Antibody variants against an immunity protein 30 domain

The target is an immunity protein 30 domain-containing protein from Bacteroidota, possibly a single domain of it. The binder is an antibody Fv.

Target sequence: MDIETLVQRLNAINPNDESLYEVDAIIALLNNLDVHEAKKAIEPLLKIFERLDEGHYDGVLWSIIHGIEGLKEYEDDLIVSVNRCPNEYNLLMINRILNSGQRTFKSTDYLSLLQDLHRDNKLSPYLKGEIGDYIDRHS

Starting Fv: VH: QITLKESGPTLVKPTQTLTLTCTVSGFSLTKNGVHWIRQPPGKALEWLGVIWSFGLKYYNAAFMSRLTITKDNSKNQVVLTMNNMDPVDTATYYCARSSGLYYSVDYWGQGTLVTVSS VL: DIQMTQSPSSLSASVGDRVTITCKASQDNGSSLAWYQQKPGKAPKLLIYDATIRQTGVPDRFSGSGYGTDFTFTISSLQPEDIATYFCQQSYRSTWTFGQGTKLEIK

Co-folded model of the target and the binder:
């Protein structure tokens, strides 16, 4: 039970086919590791969302959210993920942080981050609609 | 327009197998979950089970020995099969979509009343 | 499985009243709770998801709060069209559970 092997398995997941369903077993194995080692899985878990097709809503994807949130100290990796490849799930995680009452992390203001993304013409109209809803909830 | 519609028999005899079909429109079964939920007359909602994008299924433990959910993505159909029906299984049966980023059902079929009697 | 207990089972209130319905989970549910409205003879309608977020098109007199095991649904000013049965639903685990429902009547 070795974190490098688990990270390799996470990186091999195609979230757009049935290999997505391996994520539950991998998260269960992460729970058996020392927490500092298990945190090395945060970026690979977030990258699963970056490979996911838009509009794909499978119940297993929340195992990823709960897994990352349960590891704690994920905010740096989350902000990097959002800046690299904003997607429905990493933006949902930003909204969940805002719902908890946390407005900032280090130099990042979450609402400002969402507002900047909303103005980005490269994002799909679908994703911009979701960002707009989050902005409306916290303004 | 997102719709779900339940179809199948409205009267079933005890011990028979119920088969209900949920025909969906306006969304993809490969990107959304579909649930079966029932409601005995005048009683609470009972969750039966779900089928997810790539065929993963979860069932209510109380029904799992006689319950099967399958789907045909190309026909936009989700099928509930429930063996060994009993009069206590008389209920309105709904199919419902879980979509969006949260685990909730946002669109429901109109439901079909299935009566189990001799 | 997580058991959901709603209180009260029924209530009567006047137009304009604040109405509160509670739902208690047998285990920590996080925020994975939804509220549904079911009018007589109709399919349920989603009102609140993720414990606190209103579904699109739901009037702002409806609200939800809570985290963990204790959840509250509030109608801030009851309207005649709010006559319905209200259900909570947990989705934290892979299997889902509904509360037994709360019948709301206008007196």
């Amino acid at each position: 039970m070795d974190i490098e092997t688990l990270v390799q398995r996470l990186n091999a997941i195609n979230p757009n086919d049935e290999s997505l369903y391996e994520v539950d077993a991998i998260i269960a194995l992460l729970n058996n590791l020392d927490v500092h080692e298990a945190k090395k899985a945060i970026e690979p878990l977030l990258k699963i969302f970056e490979r996911l097709d838009e509009g794909h809503y499978d119940g297993v994807l929340w195992s990823i959210i709960h897994g990352i949130e349960g590891l704690k100290e994920y905010e740096d990796d989350l902000i990097v993920s959002v800046n690299r490849c904003p997607n429905e799930y990493n933006l949902l995680m930003i909204n969940r942080i805002l719902n908890s009452g946390q407005r900032t992390f280090k130099s990042t203001d979450y609402l400002s981050l969402l507002q900047d993304l909303h103005r980005d013409n490269k994002l799909s109209p679908y994703l911009k609609g979701e960002i707009g809803d989050y902005i409306d909830r916290h303004s | 327009q997102i719709t779900l519609k339940e179809s199948g028999p409205t009267l079933v005899k005890p011990t028979q197998t119920l088969t209900l079909t949920c025909t969906v429109s306006g969304f993809s079964l490969t990107k959304n979950g579909v649930h079966w939920i029932r409601q005995p007359p005048g009683k609470a909602l009972e969750w039966l089970g779900v089928i997810w994008s790539f065929g993963l299924k979860y069932y209510n433990a109380a029904f799992m020995s006689r319950l099967t959910i399958t789907k045909d993505n190309s026909k936009n159909q989700v099928v509930l099969t429930m063996n060994n029906m009993d009069p206590v299984d008389t209920a309105t049966y709904y199919c419902a979509r879980s979509s969006g980023l949260y685990y909730s059902v946002d669109y429901w079929g109109q439901g079909t009343l299935v009566t189990v009697s001799s | 499985d997580i058991q959901m207990t709603q209180s009260p089972s029924s209530l009567s209130a006047s137009v304009g009243d604040r109405v509160t319905i509670t739902c208690k989970a047998s285990q920590d549910n996080g925020s994975s709770l939804a509220w549904y409205q079911q009018k007589p003879g109709k399919a349920p309608k989603l009102l609140i998801y993720d414990a606190t977020i209103r579904q699109t098109g739901v009037p702002d007199r409806f609200s939800g709060s809570g985290y963990g095991t204790d959840f509250t649904f509030t109608i801030s000013s009851l309207q005649p069209e709010d006559i319905a049965t209200y259900f909570c639903q947990q989705s934290y685990r892979s299997t889902w559970t509904f509360g037994q429902g709360t019948k709301l009547e206008i007196k």

The site combines loop residues P15–D17 and G55–D58 with helical surfaces carrying Y21, W62, H66, Y89, L92, R96 and R137. Target residues have no prefix, while binder residues take H: for the heavy chain or L: for the light, numbered sequentially along each chain. All structures and effects on binding here are computed judgments of a modelled interface, not measurements. The starting Fv is our first running best.

1. The first design combines H:K31S and H:Y103A. The CDR-H1 lysine lies against H56, while the CDR-H3 tyrosine contacts G59 and W62 and hydrogen-bonds to the G59 backbone. The variant is predicted to bind about equally well, and neither mutation is kept. Serine preserves a backbone bond to Y57 and alanine still reaches W62, but their other contacts go, along with hydrogen bonds from H:S53 to H56 and D58. Neither large side chain seems essential.

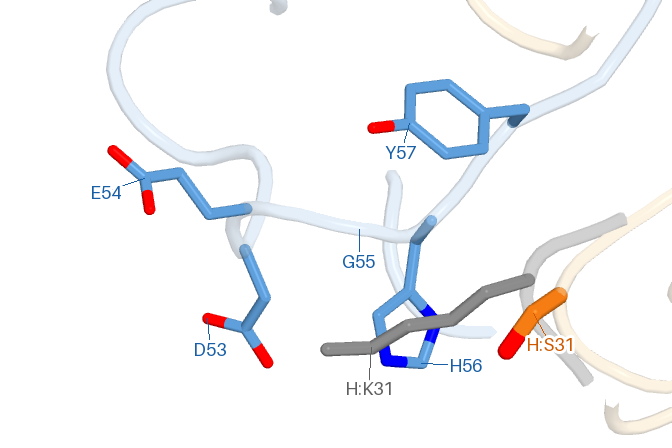
H:K31S near G55, H56 and Y57, with the old side chain gray, the new one orange and target residues blue. Each close-up shows one of several predicted models, with close polar atoms joined by dashes; some don't hold up in repeat predictions, and the text doesn't count them.

2. Next come H:G33D and H:Y102F. The CDR-H1 glycine grazes Y57, and the CDR-H3 tyrosine rests on L92. Together the mutations sharply lower predicted affinity, and both are dropped. The Fv cannot be placed reliably, so there are no new contacts to read. Fitting a carboxylate where there was no side chain seems more disruptive than removing a hydroxyl, but the pair does not separate the two.

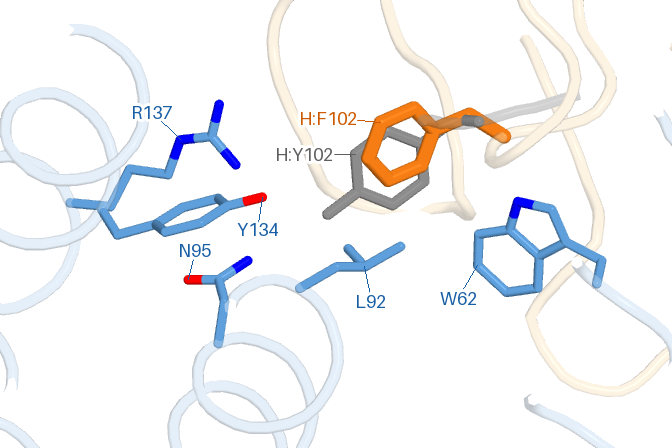
H:Y102F laid onto the earlier design's pose, near W62, L92 and Y134.

3. H:G100V adds a branched side chain in CDR-H3, where glycine only brushes Y57. It is expected to leave the strength of the complex about unchanged, so glycine stays. Valine sits against Y57 and L:S32 gains a hydrogen bond to H66, while H:Y103 loses its bond to G59. There appears to be room here, with gains and losses perhaps cancelling.

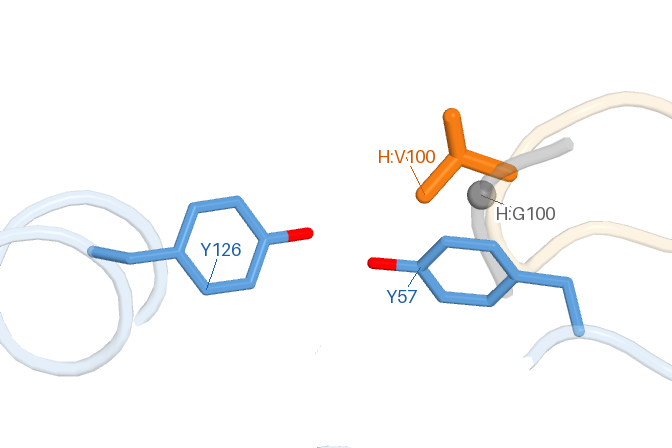
H:G100V with target residues Y57 and Y126.

4. This design pairs H:F54D with L:I53R. The CDR-H2 phenylalanine nestles among N16, D17, E18, Y21 and H56, and the CDR-L2 isoleucine leans on R137. In the prediction the pair falls far below the running best and is discarded. No dependable pose emerges. Charge repulsion could be at work in either place, since aspartate would face an acidic patch and arginine another arginine.

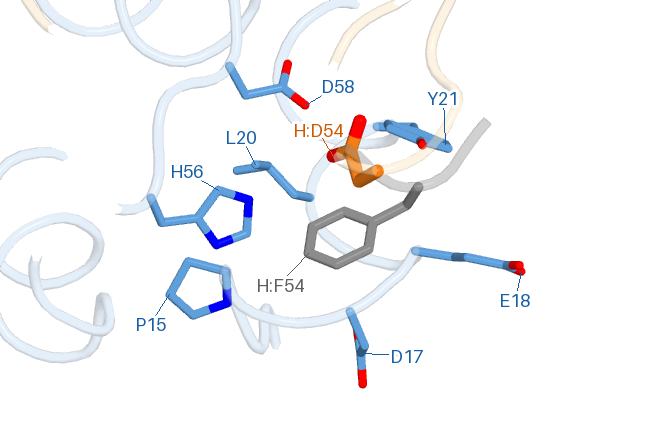
H:F54D with target residues D17, E18, Y21, H56 and D58.

5. H:F54D now comes with H:L101K. Besides the phenylalanine against Y21, this replaces a CDR-H3 leucine that contacts Y57, E88 and Y89, its backbone bonded to W62. Computed association is strongly disfavored relative to the running best, which stands. The binding geometry is again uncertain. Lysine might in principle pair with E88, but replacing two hydrophobic side chains with charged ones probably costs too much packing and desolvation.

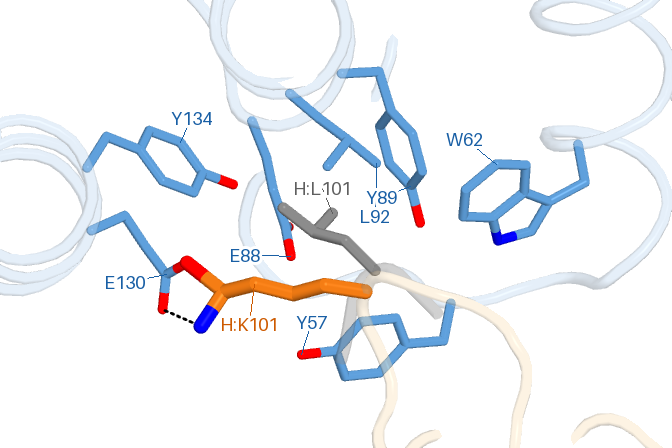
H:L101K with target residues Y57, W62, E88 and Y89.

6. L:Y92F removes the hydroxyl from a CDR-L3 tyrosine that lies against H66. The modelled variant binds about as well as the running best and is not adopted. Phenylalanine makes no persistent target contact, which suggests that the ring's contact with H66 contributes little.

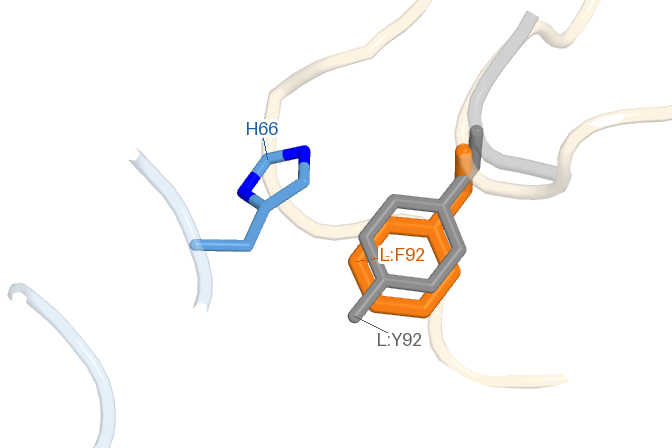
L:Y92F with target residue H66.

7. H:L56F and H:Y58S both alter CDR-H2, where leucine touches Y21 and tyrosine just reaches D24. They keep predicted affinity about where it was, and neither goes forward. The new ring spans Y21 and V60, whereas serine makes no lasting contact. H:Y103 trades G59 for H66, and H:S53 loses a hydrogen bond to D58. This looks like a redistribution of contacts without net benefit.

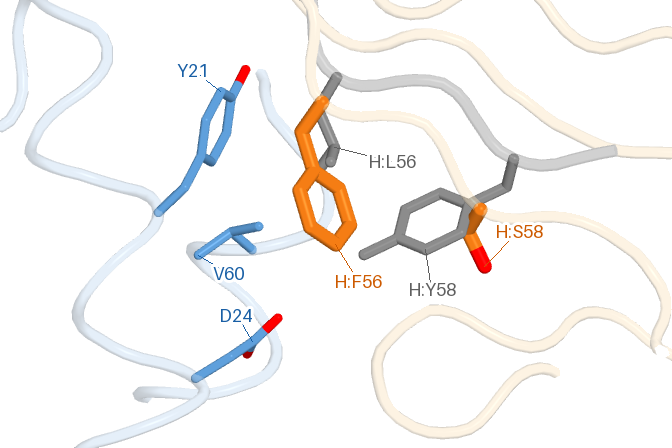
H:L56F and H:Y58S with target residues Y21, D24 and V60.

8. Here H:F54D is joined by H:L56K, replacing two hydrophobic residues that meet Y21. The pair is expected to weaken the complex greatly and is set aside. Both new residues still touch Y21, and aspartate hydrogen-bonds to it, but its charge sits close to D58. Bonds from H:K31 to Y57 and from H:S53 to Y21 and H56 disappear, despite new light-chain bonds to H66, R96 and N99. Every design carrying H:F54D fares badly, making it the likely cause, although it is never tested alone.

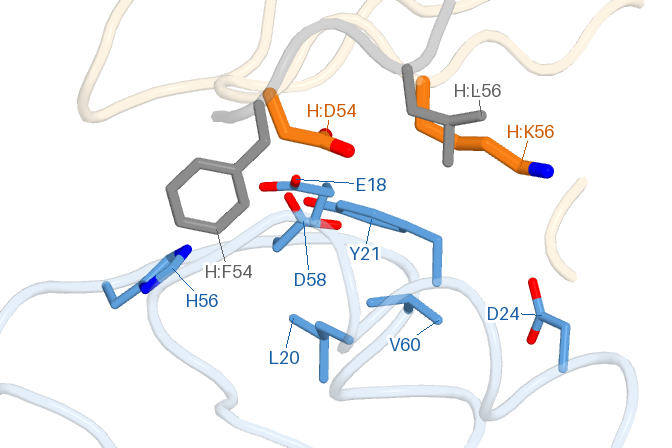
H:F54D and H:L56K with target residues E18, Y21, H56 and D58.

9. H:K31Y puts a ring in place of the lysine that lies along H56 and bonds to Y57 through its backbone. Predicted association is on par with the running best, so lysine remains. Tyrosine keeps the H56 contact but loses the backbone bond. H:S53 and H:Y103 also lose hydrogen bonds, which may be offset by H:Y103 and L:S32 engaging H66.

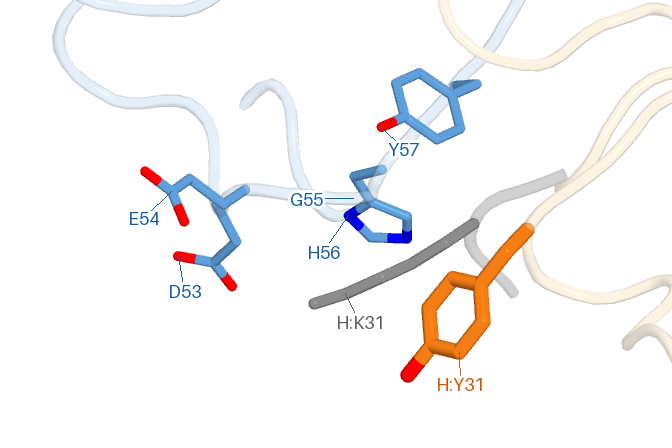
H:K31Y with target residues E54, G55, H56 and Y57.

10. H:K31Y, beside H56, is now combined with L:D50V, which replaces the CDR-L2 aspartate salt-bridged to R96. This variant is predicted to bind far worse and is dropped. The Fv takes a different pose, with the tyrosine on P125 and Y126 and the valine on W62. Since H:K31Y alone is neutral, L:D50V is implicated, at least in this pairing. The salt bridge probably helps orient the Fv.

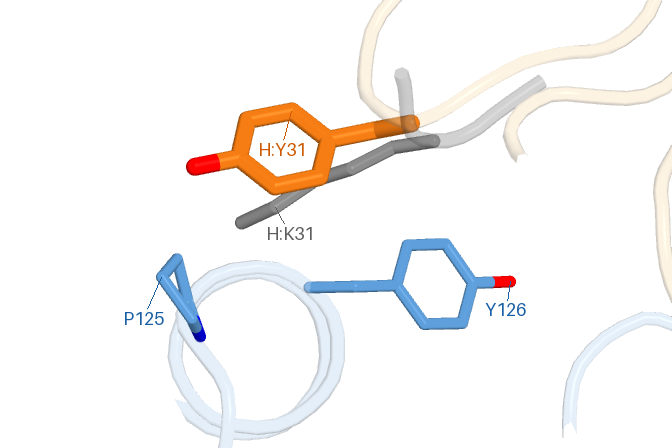
H:K31Y near P125 and Y126, with the earlier binder laid onto this variant's pose.

11. H:S53P and H:L56K return to CDR-H2. The serine hydrogen-bonds to H56 and D58, with backbone bonds to Y21 and D58, and the leucine rests on Y21. The mutations raise predicted affinity, and both enter the new running best. Proline sits against D58 without the serine's bonds, and lysine stays on Y21. H:W52 gains contact with Y21 and L:S32 bonds to H66, while H:F54 leaves H56. Proline may hold the loop in a favorable shape, though its effect is not isolated.

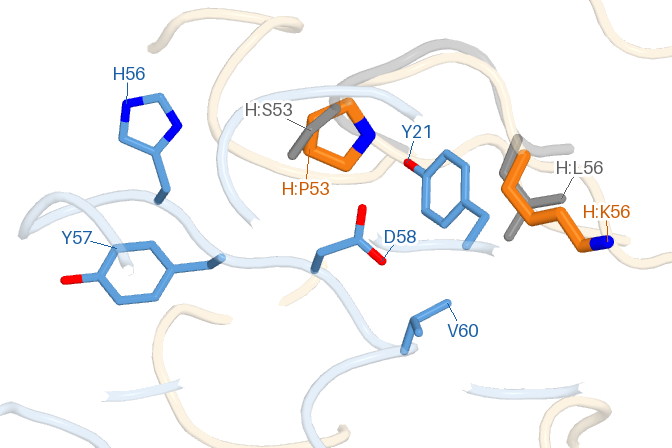
H:S53P and H:L56K with target residues Y21, H56 and D58.

12. L:S31Q lengthens a CDR-L1 residue that hydrogen-bonds to R96. It is expected to strengthen the complex and is carried forward. Glutamine lies against R96 and bonds to its backbone, while H:Y103 picks up H66 and L:I53 picks up N99. The longer side chain plausibly helps by supplying packing as well as a polar contact.

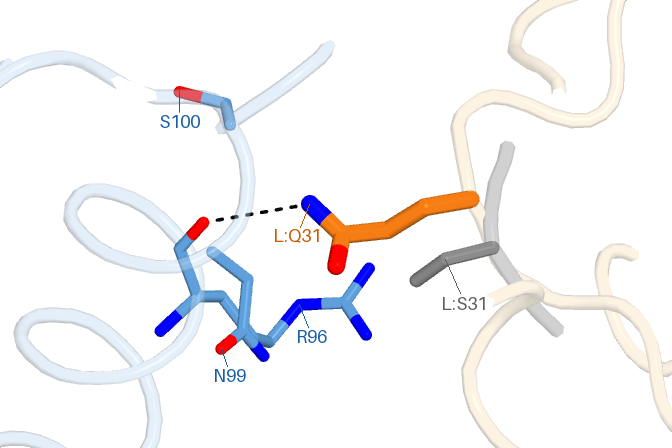
L:S31Q with target residues R96, N99 and S100.

13. H:Y58I and L:I53L follow. In the running best, the tyrosine hydrogen-bonds to D24 and the isoleucine touches N99 and R137. The pair roughly matches that design in the computation and is not retained. H:I58 has no stable contact, and L:L53 keeps only R137. A new salt bridge from H:K56 to D24 and a hydrogen bond from L:Q31 to N99 may compensate.

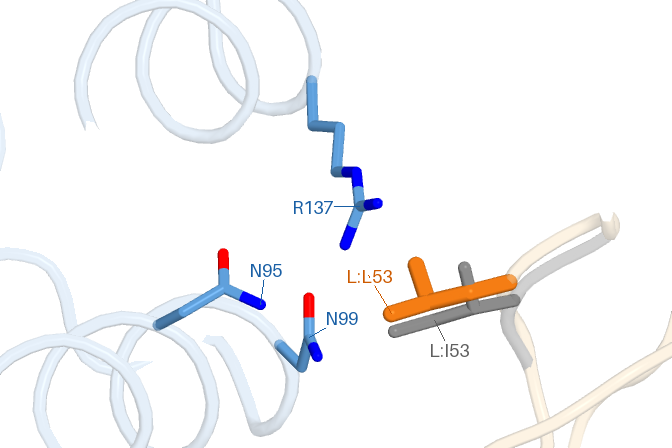
L:I53L with target residues N95, N99 and R137.

14. H:K56L returns the lysine on Y21 to leucine, and L:I53T shrinks the isoleucine beside N99 and R137. Modelled association is favored over the running best, so this design takes its place. Leucine holds Y21, threonine holds R137, and L:Q31 bonds to N99. That bond also appears in design 13, so the contacts alone do not explain the gain. Leucine may suit the aromatic ring better, or threonine its polar surroundings.

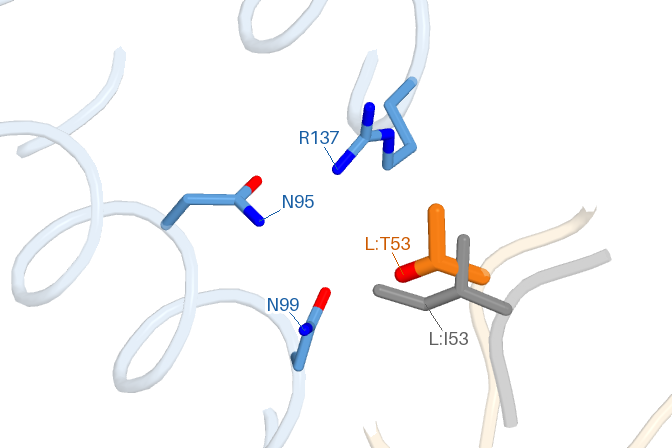
L:I53T with target residues N95, N99 and R137.

15. H:L101I moves the branch point of the leucine that contacts Y57, E88, Y89 and L92. The variant is predicted to bind about equally well, and leucine stays. Isoleucine keeps the same partners and the backbone bond to W62, suggesting that this patch accepts either aliphatic shape.

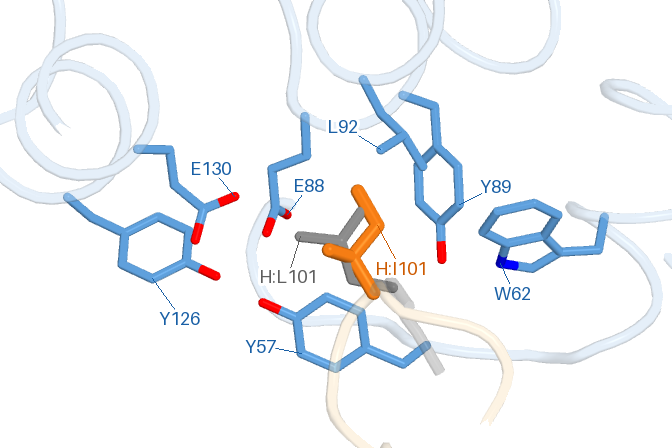
H:L101I with target residues Y57, W62, E88, Y89 and L92.

The overall best is design 14, which differs from the start by H:S53P, L:S31Q and L:I53T. It is predicted to bind far better than the starting Fv, and its interface is modelled with confidence.

Final Fv: VH: QITLKESGPTLVKPTQTLTLTCTVSGFSLTKNGVHWIRQPPGKALEWLGVIWPFGLKYYNAAFMSRLTITKDNSKNQVVLTMNNMDPVDTATYYCARSSGLYYSVDYWGQGTLVTVSS VL: DIQMTQSPSSLSASVGDRVTITCKASQDNGQSLAWYQQKPGKAPKLLIYDATTRQTGVPDRFSGSGYGTDFTFTISSLQPEDIATYFCQQSYRSTWTFGQGTKLEIK

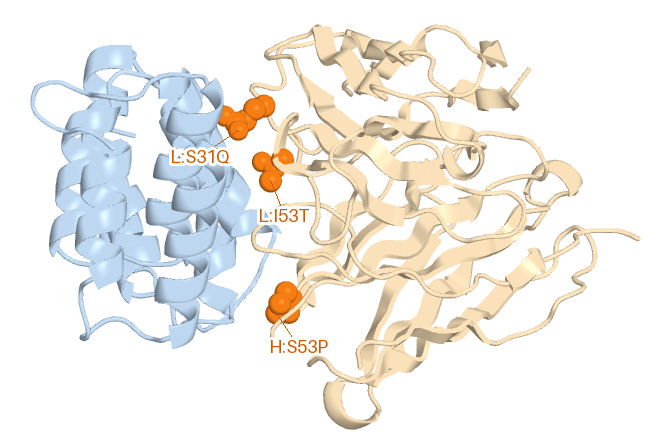
The final complex, with the target pale blue, the binder pale orange and the side chains that differ from the start as orange spheres.

The predictions favor a binder that brings hydrophobic heavy-chain residues to the target's aromatic patches: H:F54 against N16–E18 and Y21, leucine or isoleucine at H:101 against Y57, Y89 and L92, and H:W52, never varied, over D58 and G59. Proline at H:53 with leucine at H:56 belongs to the best combination. On the light chain they favor polar residues, with L:D50 paired to R96, glutamine at L:31 reaching R96 and N99, and an uncharged residue such as threonine at L:53 beside R137. H:31, H:58, H:100, H:103 and L:92 tolerate the replacements tried. The predictions argue against removing the acid at L:50 or placing one at H:54 near D58. New charges at H:33, H:101 and L:53 are also suspect, although each was seen only alongside another mutation.